Substitutions in a minibinder designed against a Nitrososphaera Roadblock/LAMTOR2 domain-containing protein

The target is a Roadblock/LAMTOR2 domain-containing protein from Nitrososphaera sp.

Target sequence: MDLVTREYESLCEGVAGLAPSIIVSAVLSRGKVLASRVRPGIFIPEGKALDKILLQLDLLVGIPRTNEKAFGKVGYVVVNHGSGDHILFPLEGGHVMVVSVAGPYTHQLIQNVQRAIQDVAVRTGQSRS

Starting minibinder sequence: FVDQYDYSGMDDFEQLAFEVMLEFLMAATGNKEIVPKEYKKLKKAWEKNGLDGAFDQFYKFFQ

Predicted complex (target, then binder):
Amino acid sequence: MDLVTREYESLCEGVAGLAPSIIVSAVLSRGKVLASRVRPGIFIPEGKALDKILLQLDLLVGIPRTNEKAFGKVGYVVVNHGSGDHILFPLEGGHVMVVSVAGPYTHQLIQNVQRAIQDVAVRTGQSRS
Amino acid sequence: FVDQYDYSGMDDFEQLAFEVMLEFLMAATGNKEIVPKEYKKLKKAWEKNGLDGAFDQFYKFFQ
């Protein structure tokens, strides 16, 4: 297991602990899971159904990144569903962090996740700006 | 409709990724017709650089 994967596993664990409303934290590369934490007892689709959802979320983040020269870096994307939100954070290397939340949250949660992501980028030399 | 495209040489995940990409492109055109020109560009990019190439080509459609 390389340094980046180990750091992503630690990131998912740390983010899962930021709020009780977080039911999933995961890091994706091209729709594939590099690291994840799922709250025990939560139903998650499996197999092809899960793969399709994760591909959709990965692609959904990448589209607005094509406009970063005009509007600056994408900070996050929210997909709001009746059962909860997927909050999507672009990472270095074209990776994506997914934070799924069942229940209300404040912008402070988003800022805390962004801070945790930045700490990983520094530790792994993926560098910020 | 996405099942009518030739996915030979791809594993199951790559085929699913192409299907999802094509579904996005069909939604962007109002679910009109199949987009064979876009499919050919995605396939060519995949032949050259694998799934990463397909993703890069997909984003070019939105630039």

All structures and effects described here come from computational prediction rather than measurement, and real binding may differ.

The first step substitutes Y59->A in helix 3 of the binder and is predicted to impair binding severely. The tyrosine lies against target L59 and G62, whereas alanine only grazes target T66. Elsewhere, binder F13 loses target G31 and binder F58 loses target I63, which suggests that the ring helps to seat the whole binder. The starting design remains the parent sequence, the best so far, on which each step is made and against which it is compared.

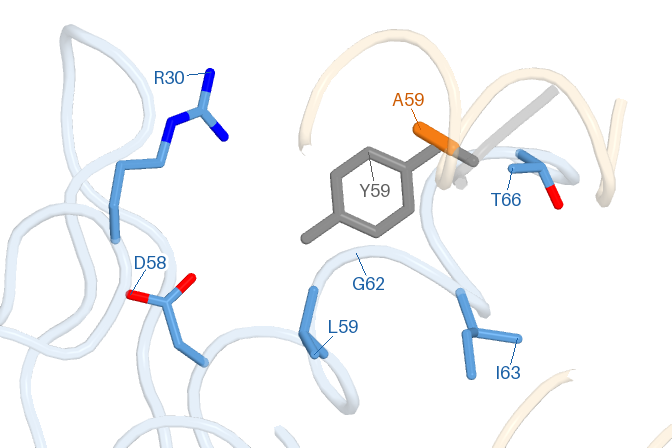
Binder Y59->A near target L59, G62 and T66, with the old side chain in gray, the new one in orange and target residues in blue. Only one of the repeated predictions is pictured each time, with dashes for its possible hydrogen bonds; the discussion ignores those that don't recur across predictions.

At the same binder position, Y59->K ranks lower than the parent sequence. Lysine gives up the packing on target L59 and only brushes G62 and T66. Length alone is apparently not enough, since a flexible, charged chain lacks the flat face that a ring can lay over a glycine in a helix. Tyrosine stays.

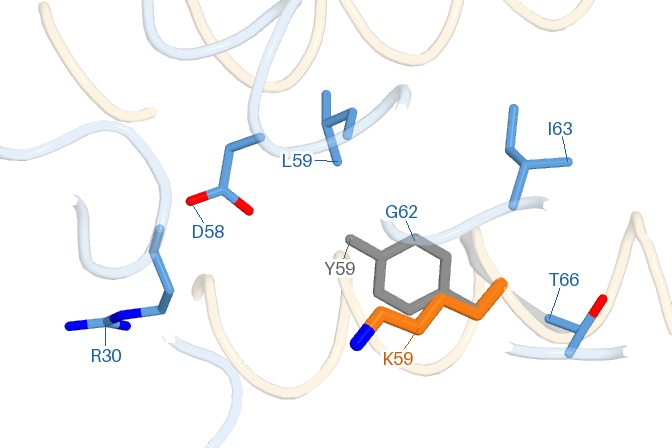
Binder Y59->K with target L59, G62, I63 and T66.

The substitution L51->A, also in binder helix 3, leaves predicted binding essentially unchanged. The leucine makes only marginal contact with target R30 and the alanine has no persistent partner, so there seems to be little to lose. The substitution is not adopted.

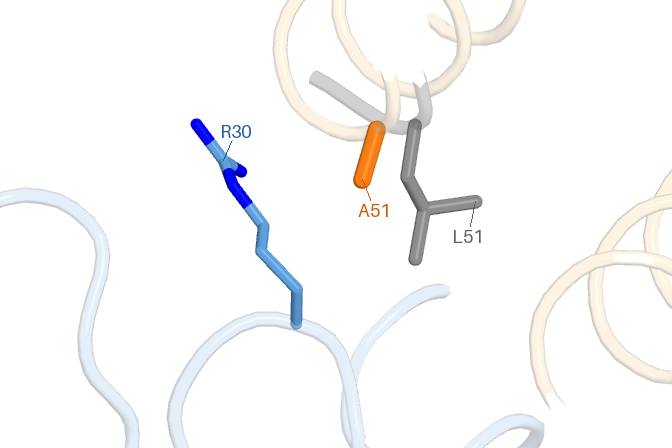
Binder L51->A beside target R30.

The next step combines L16->M, M21->R, E23->N and F24->W in binder helix 1 and is computed to be strongly unfavorable. The variant cannot be placed reliably on the target, so its contacts are unknown. In the parent sequence, L16 rests on target K48, D51, K52 and L55, M21 on L59, and F24 on Q56 and L59, while E23 forms a salt bridge with K52. Putting a charge beside target L59 and removing the partner of K52 are both plausible costs, but no single substitution can be blamed. None is kept.

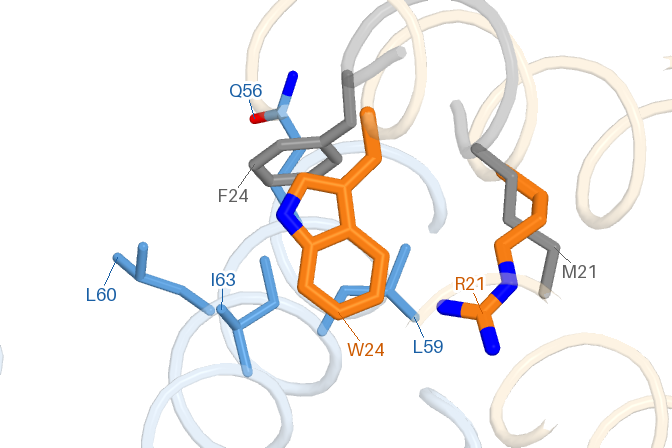
Binder F24->W and M21->R near target Q56, L59, L60 and I63, with the variant superimposed on the parent pose.

Together, L16->Q, A17->I, L51->E and D52->N rank far lower. Binder Q16 adds a hydrogen bond to the backbone of target K48 and still contacts D51, K52 and L55. Binder I17 meets target L55 as alanine does, and E51 just reaches target K32. The salt bridge from binder D52 to target R30 becomes a hydrogen bond from N52, while binder F13 loses target G31 and V20 loses target L59. The added polar contact probably cannot offset a lost charge pair and looser packing. The parent sequence is retained.

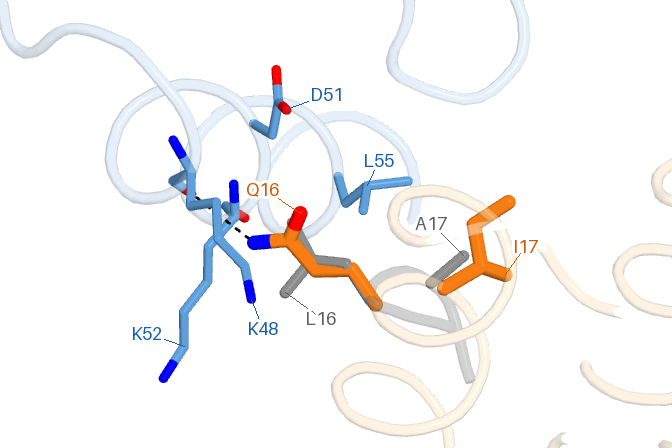
Binder L16->Q and A17->I with target K48, D51, K52 and L55.

On its own, V20->E in binder helix 1 is predicted to impair binding. Valine contacts target Q56 and L59, whereas glutamate lies along K52 and L55 and hydrogen bonds to Q56. Binder Y59 gains a hydrogen bond to the backbone of target D58, but E23 loses its salt bridge with target K52 and F24 comes away from Q56 and L59. A carboxylate this close to the target's leucines appears to disturb the next turn of the binder helix, and valine is kept.

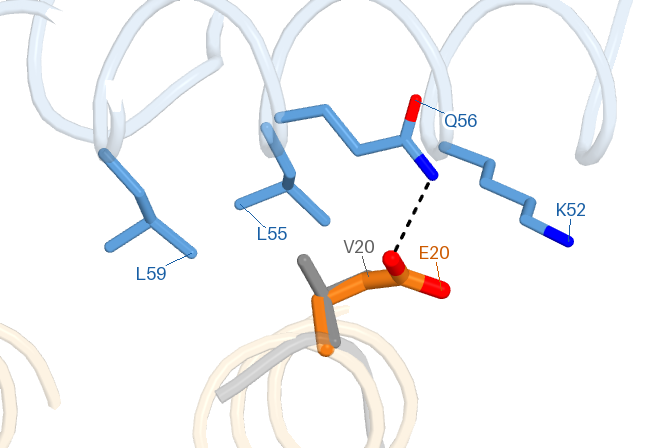
Binder V20->E among target K52, L55, Q56 and L59.

With F55->W in binder helix 3, the design ranks about level with the parent sequence. Tryptophan preserves the packing on target R30, L55 and L59 and extends it to D58. The site seems to have room for a larger ring without rewarding it, and phenylalanine remains.

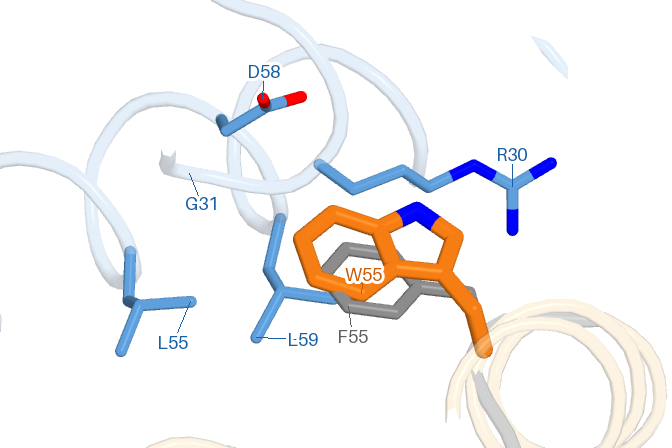
Binder F55->W with target R30, L55, D58 and L59.

The substitution F13->H in binder helix 1 is predicted to improve binding. Histidine keeps the phenylalanine's contacts with target G31, K32 and L55, gives up D51, and hydrogen bonds to the backbone of R30. A ring with polar nitrogens plausibly suits this spot, where a target loop offers backbone groups as partners. In addition, binder L51 settles against target R30 and Y59 hydrogen bonds to the backbone of target D58, although the salt bridge from binder D56 to R30 is lost. This variant becomes the parent sequence.

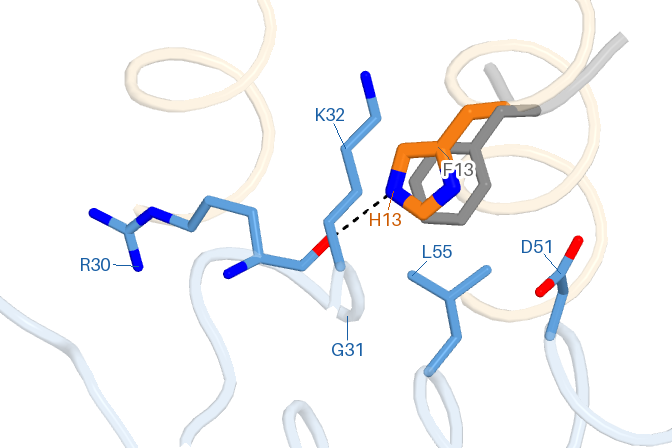
Binder F13->H with target R30, G31, K32, D51 and L55.

Made in the H13 background, V20->E is again computed to be unfavorable. Valine here contacts target K52, L55, Q56 and L59, while glutamate packs only on K52 and hydrogen bonds to Q56. Once more binder E23 loses its salt bridge to target K52 and F24 loses Q56, though F24 now reaches target I63. The repetition supports a preference for a nonpolar side chain, and V20 stays.

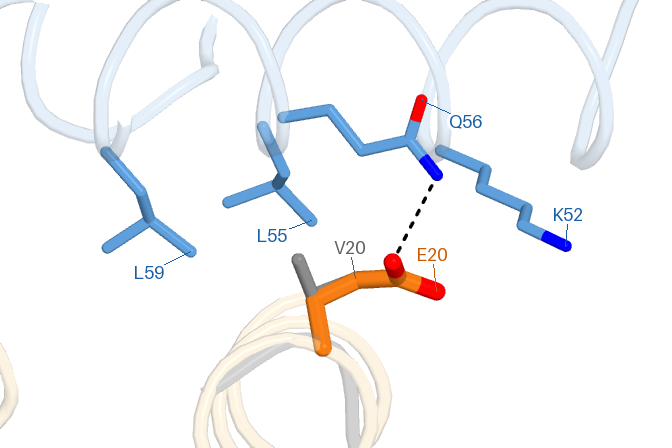
Binder V20->E in the H13 background, with target K52, L55, Q56 and L59.

A step combining H13->D, A17->W, V20->W and F58->M ranks far below the parent sequence. No dependable binding mode is obtained. The substitutions remove the H13 ring, replace the F58 ring that covers target L59 and I63, and put tryptophans where small binder residues face target L55. Crowding is a reasonable but unconfirmed explanation, and the set is discarded.

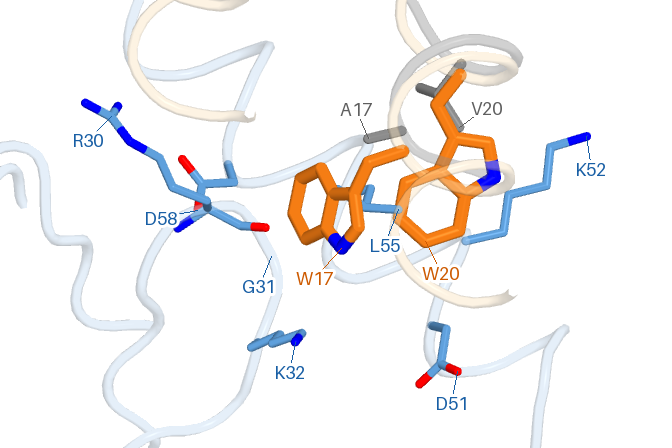
Binder V20->W and A17->W near target D51, K52, L55 and D58, with the variant overlaid on the parent pose.

The substitutions V20->L, L51->M, F55->R and F62->Q are jointly predicted to impair binding greatly. The position of the binder is again uncertain. In the parent sequence, V20 sits by the target's leucines, L51 contacts target R30, F55 covers R30 and L59, and F62 covers I63. Exchanging both rings for polar chains, one of them a positive charge next to R30, may matter more than the conservative changes. The parent sequence stands.

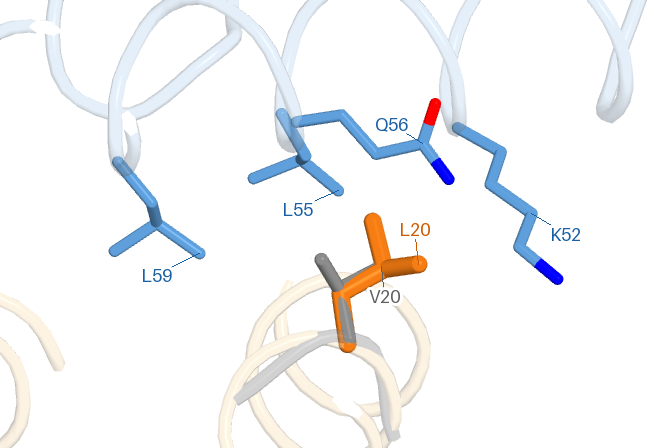
Binder V20->L with target K52, L55, Q56 and L59, the variant being superimposed on the parent pose.

In binder helix 1, the combination of L16->I, M21->E, E23->L and F24->P is computed to be highly unfavorable. The prediction does not settle on a trustworthy complex. The set alters the residue lying on target D51, K52 and L55, brings a charge toward L59, and removes the acid paired with K52. Proline also takes away the F24 ring and could distort the helix. These possible causes cannot be separated, and nothing is carried forward.

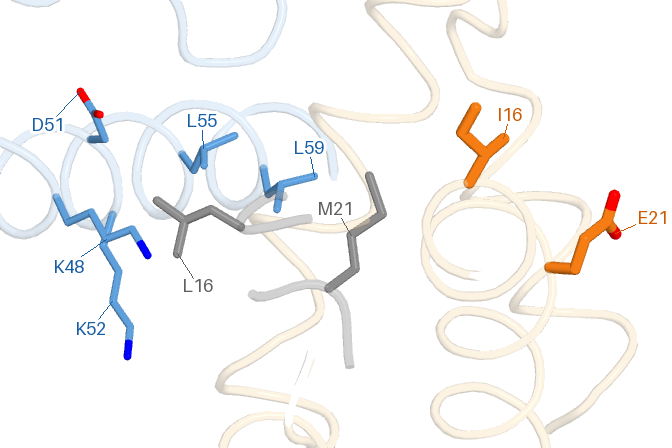
Binder L16->I and M21->E near target K48, D51, K52, L55 and L59, with the variant overlaid on the parent pose.

The next step introduces D12->E, N31->S, P36->K and F62->Y and ranks higher. Binder positions 12, 31 and 36 have no lasting contact with the target before or after, and Y62 rests on target I63 as phenylalanine does. Binder F24 gains target I63 and D56 recovers its salt bridge with target R30, while Y59 loses its hydrogen bond to the backbone of target D58. The contacts do not clearly explain the gain, which might arise within the binder, for example from removing a proline in helix 2. All four substitutions enter the parent sequence.

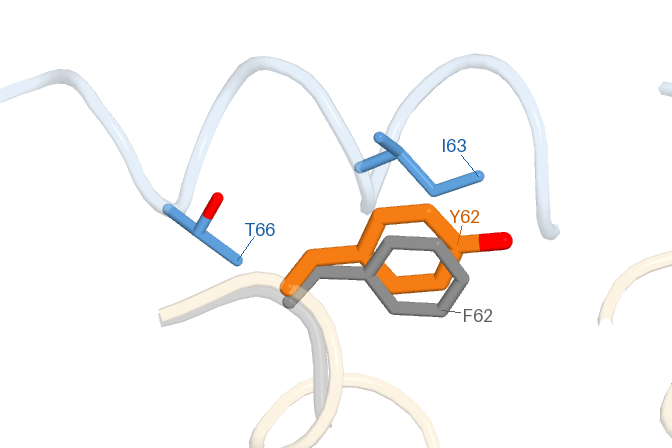
Binder F62->Y beside target I63 and T66.

Introduced together, F18->V, K32->L, K40->E and Y59->H are computed to be favorable. Binder positions 18, 32 and 40 stay out of regular contact with the target. H59 retains the tyrosine's packing on target L59 and G62, adds I63, and hydrogen bonds to the backbone of L59. Binder V20 also gains target K52, and F55 gains target L55 and D58. Unlike alanine or lysine, histidine preserves a flat ring, and its smaller size may allow a closer approach, although its contribution is not isolated. The whole set is carried forward.

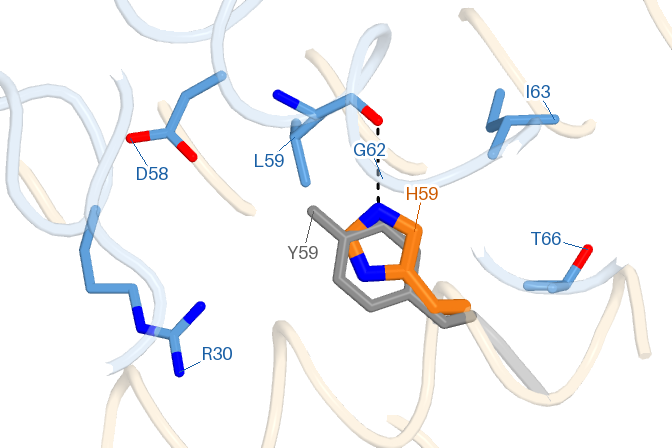
Binder Y59->H with target D58, L59, G62, I63 and T66.

A large impairment of binding is predicted for F24->H, F55->V, D56->E and Q63->I. Binder F24 spans target Q56, L59, L60 and I63, but H24 only skims I63. Binder V55 keeps target R30 and L59 and loses L55 and D58. The faint contact of binder D56 with target R30 disappears in E56, and I63 meets target T66 as Q63 does. Binder V20 also loses target K52, H59 its packing on target L59, and Y62 a backbone hydrogen bond to T66. Reduced cover of the hydrophobic patch is the likeliest cause, and the set is dropped.

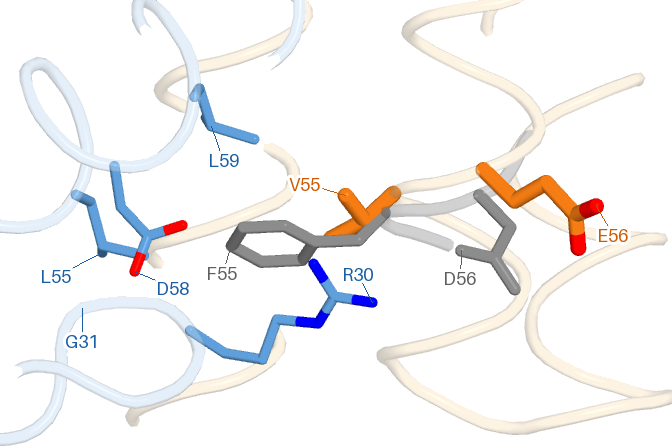
Binder F55->V and D56->E with target R30, L55, D58 and L59.

The combination of A17->V, V20->E, F24->M and Y62->F ranks much lower. Binder V17 still contacts target L55. E20 lies against target K52, L55, Q56 and L59, forming a salt bridge with K52 and a hydrogen bond with Q56. However, M24 keeps only target L59, and F62 stays on target I63 without the backbone hydrogen bond to T66. Binder H13 also loses target L55, and L16 loses D51 and K52. As in the earlier E20 variants, new polar contacts seem not to repay the packing lost nearby, though the blame may be shared. The parent sequence is unchanged.

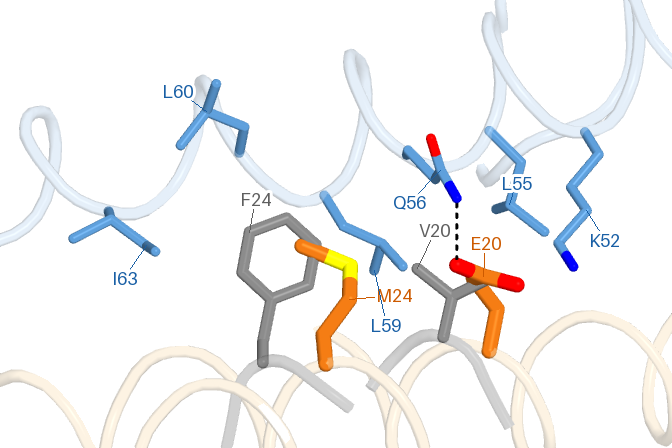
Binder V20->E and F24->M with target K52, L55, Q56, L59, L60 and I63.

The best design overall carries D12->E, F13->H, F18->V, N31->S, K32->L, P36->K, K40->E, Y59->H and F62->Y. It ranks far higher than the starting design, and its interface is predicted with confidence.

Final minibinder sequence: FVDQYDYSGMDEHEQLAVEVMLEFLMAATGSLEIVKKEYEKLKKAWEKNGLDGAFDQFHKFYQ

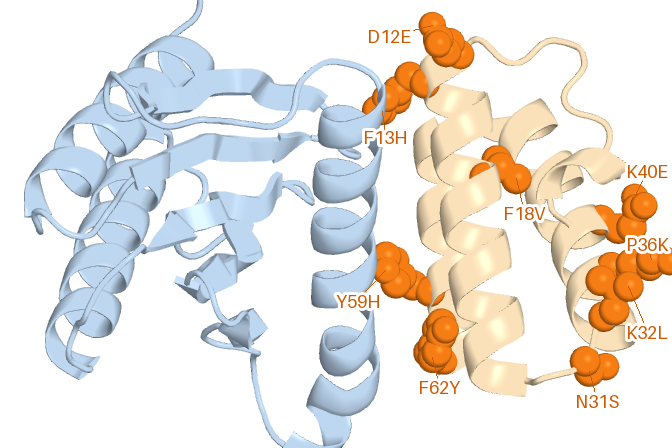
The whole final complex, with the target in pale blue, the binder in pale orange and side chains that differ from the start as orange spheres.

For this target, the predictions favor a binder that covers the helical patch of L55, L59, L60 and I63 with nonpolar side chains. Binder helix 1 supplies L16, a small A17, a compact V20, M21 and the F24 ring, and helix 3 supplies F55, F58 and Y62, with tryptophan tolerated at 55. Of these, only positions 20 and 55 are tested singly. At the edges, the predictions favor rings that can also hydrogen bond to the target backbone: histidine at binder position 13, by the R30 and G31 loop, and histidine or tyrosine at 59, over G62. The best design also keeps acidic E23 and D52 opposite target K52 and R30, while position 51 appears less demanding. The predictions disfavor glutamate at binder position 20, alanine or lysine at 59, and combinations that strip the rings from the hydrophobic patch or bring charges onto it, even when a new hydrogen bond or salt bridge forms.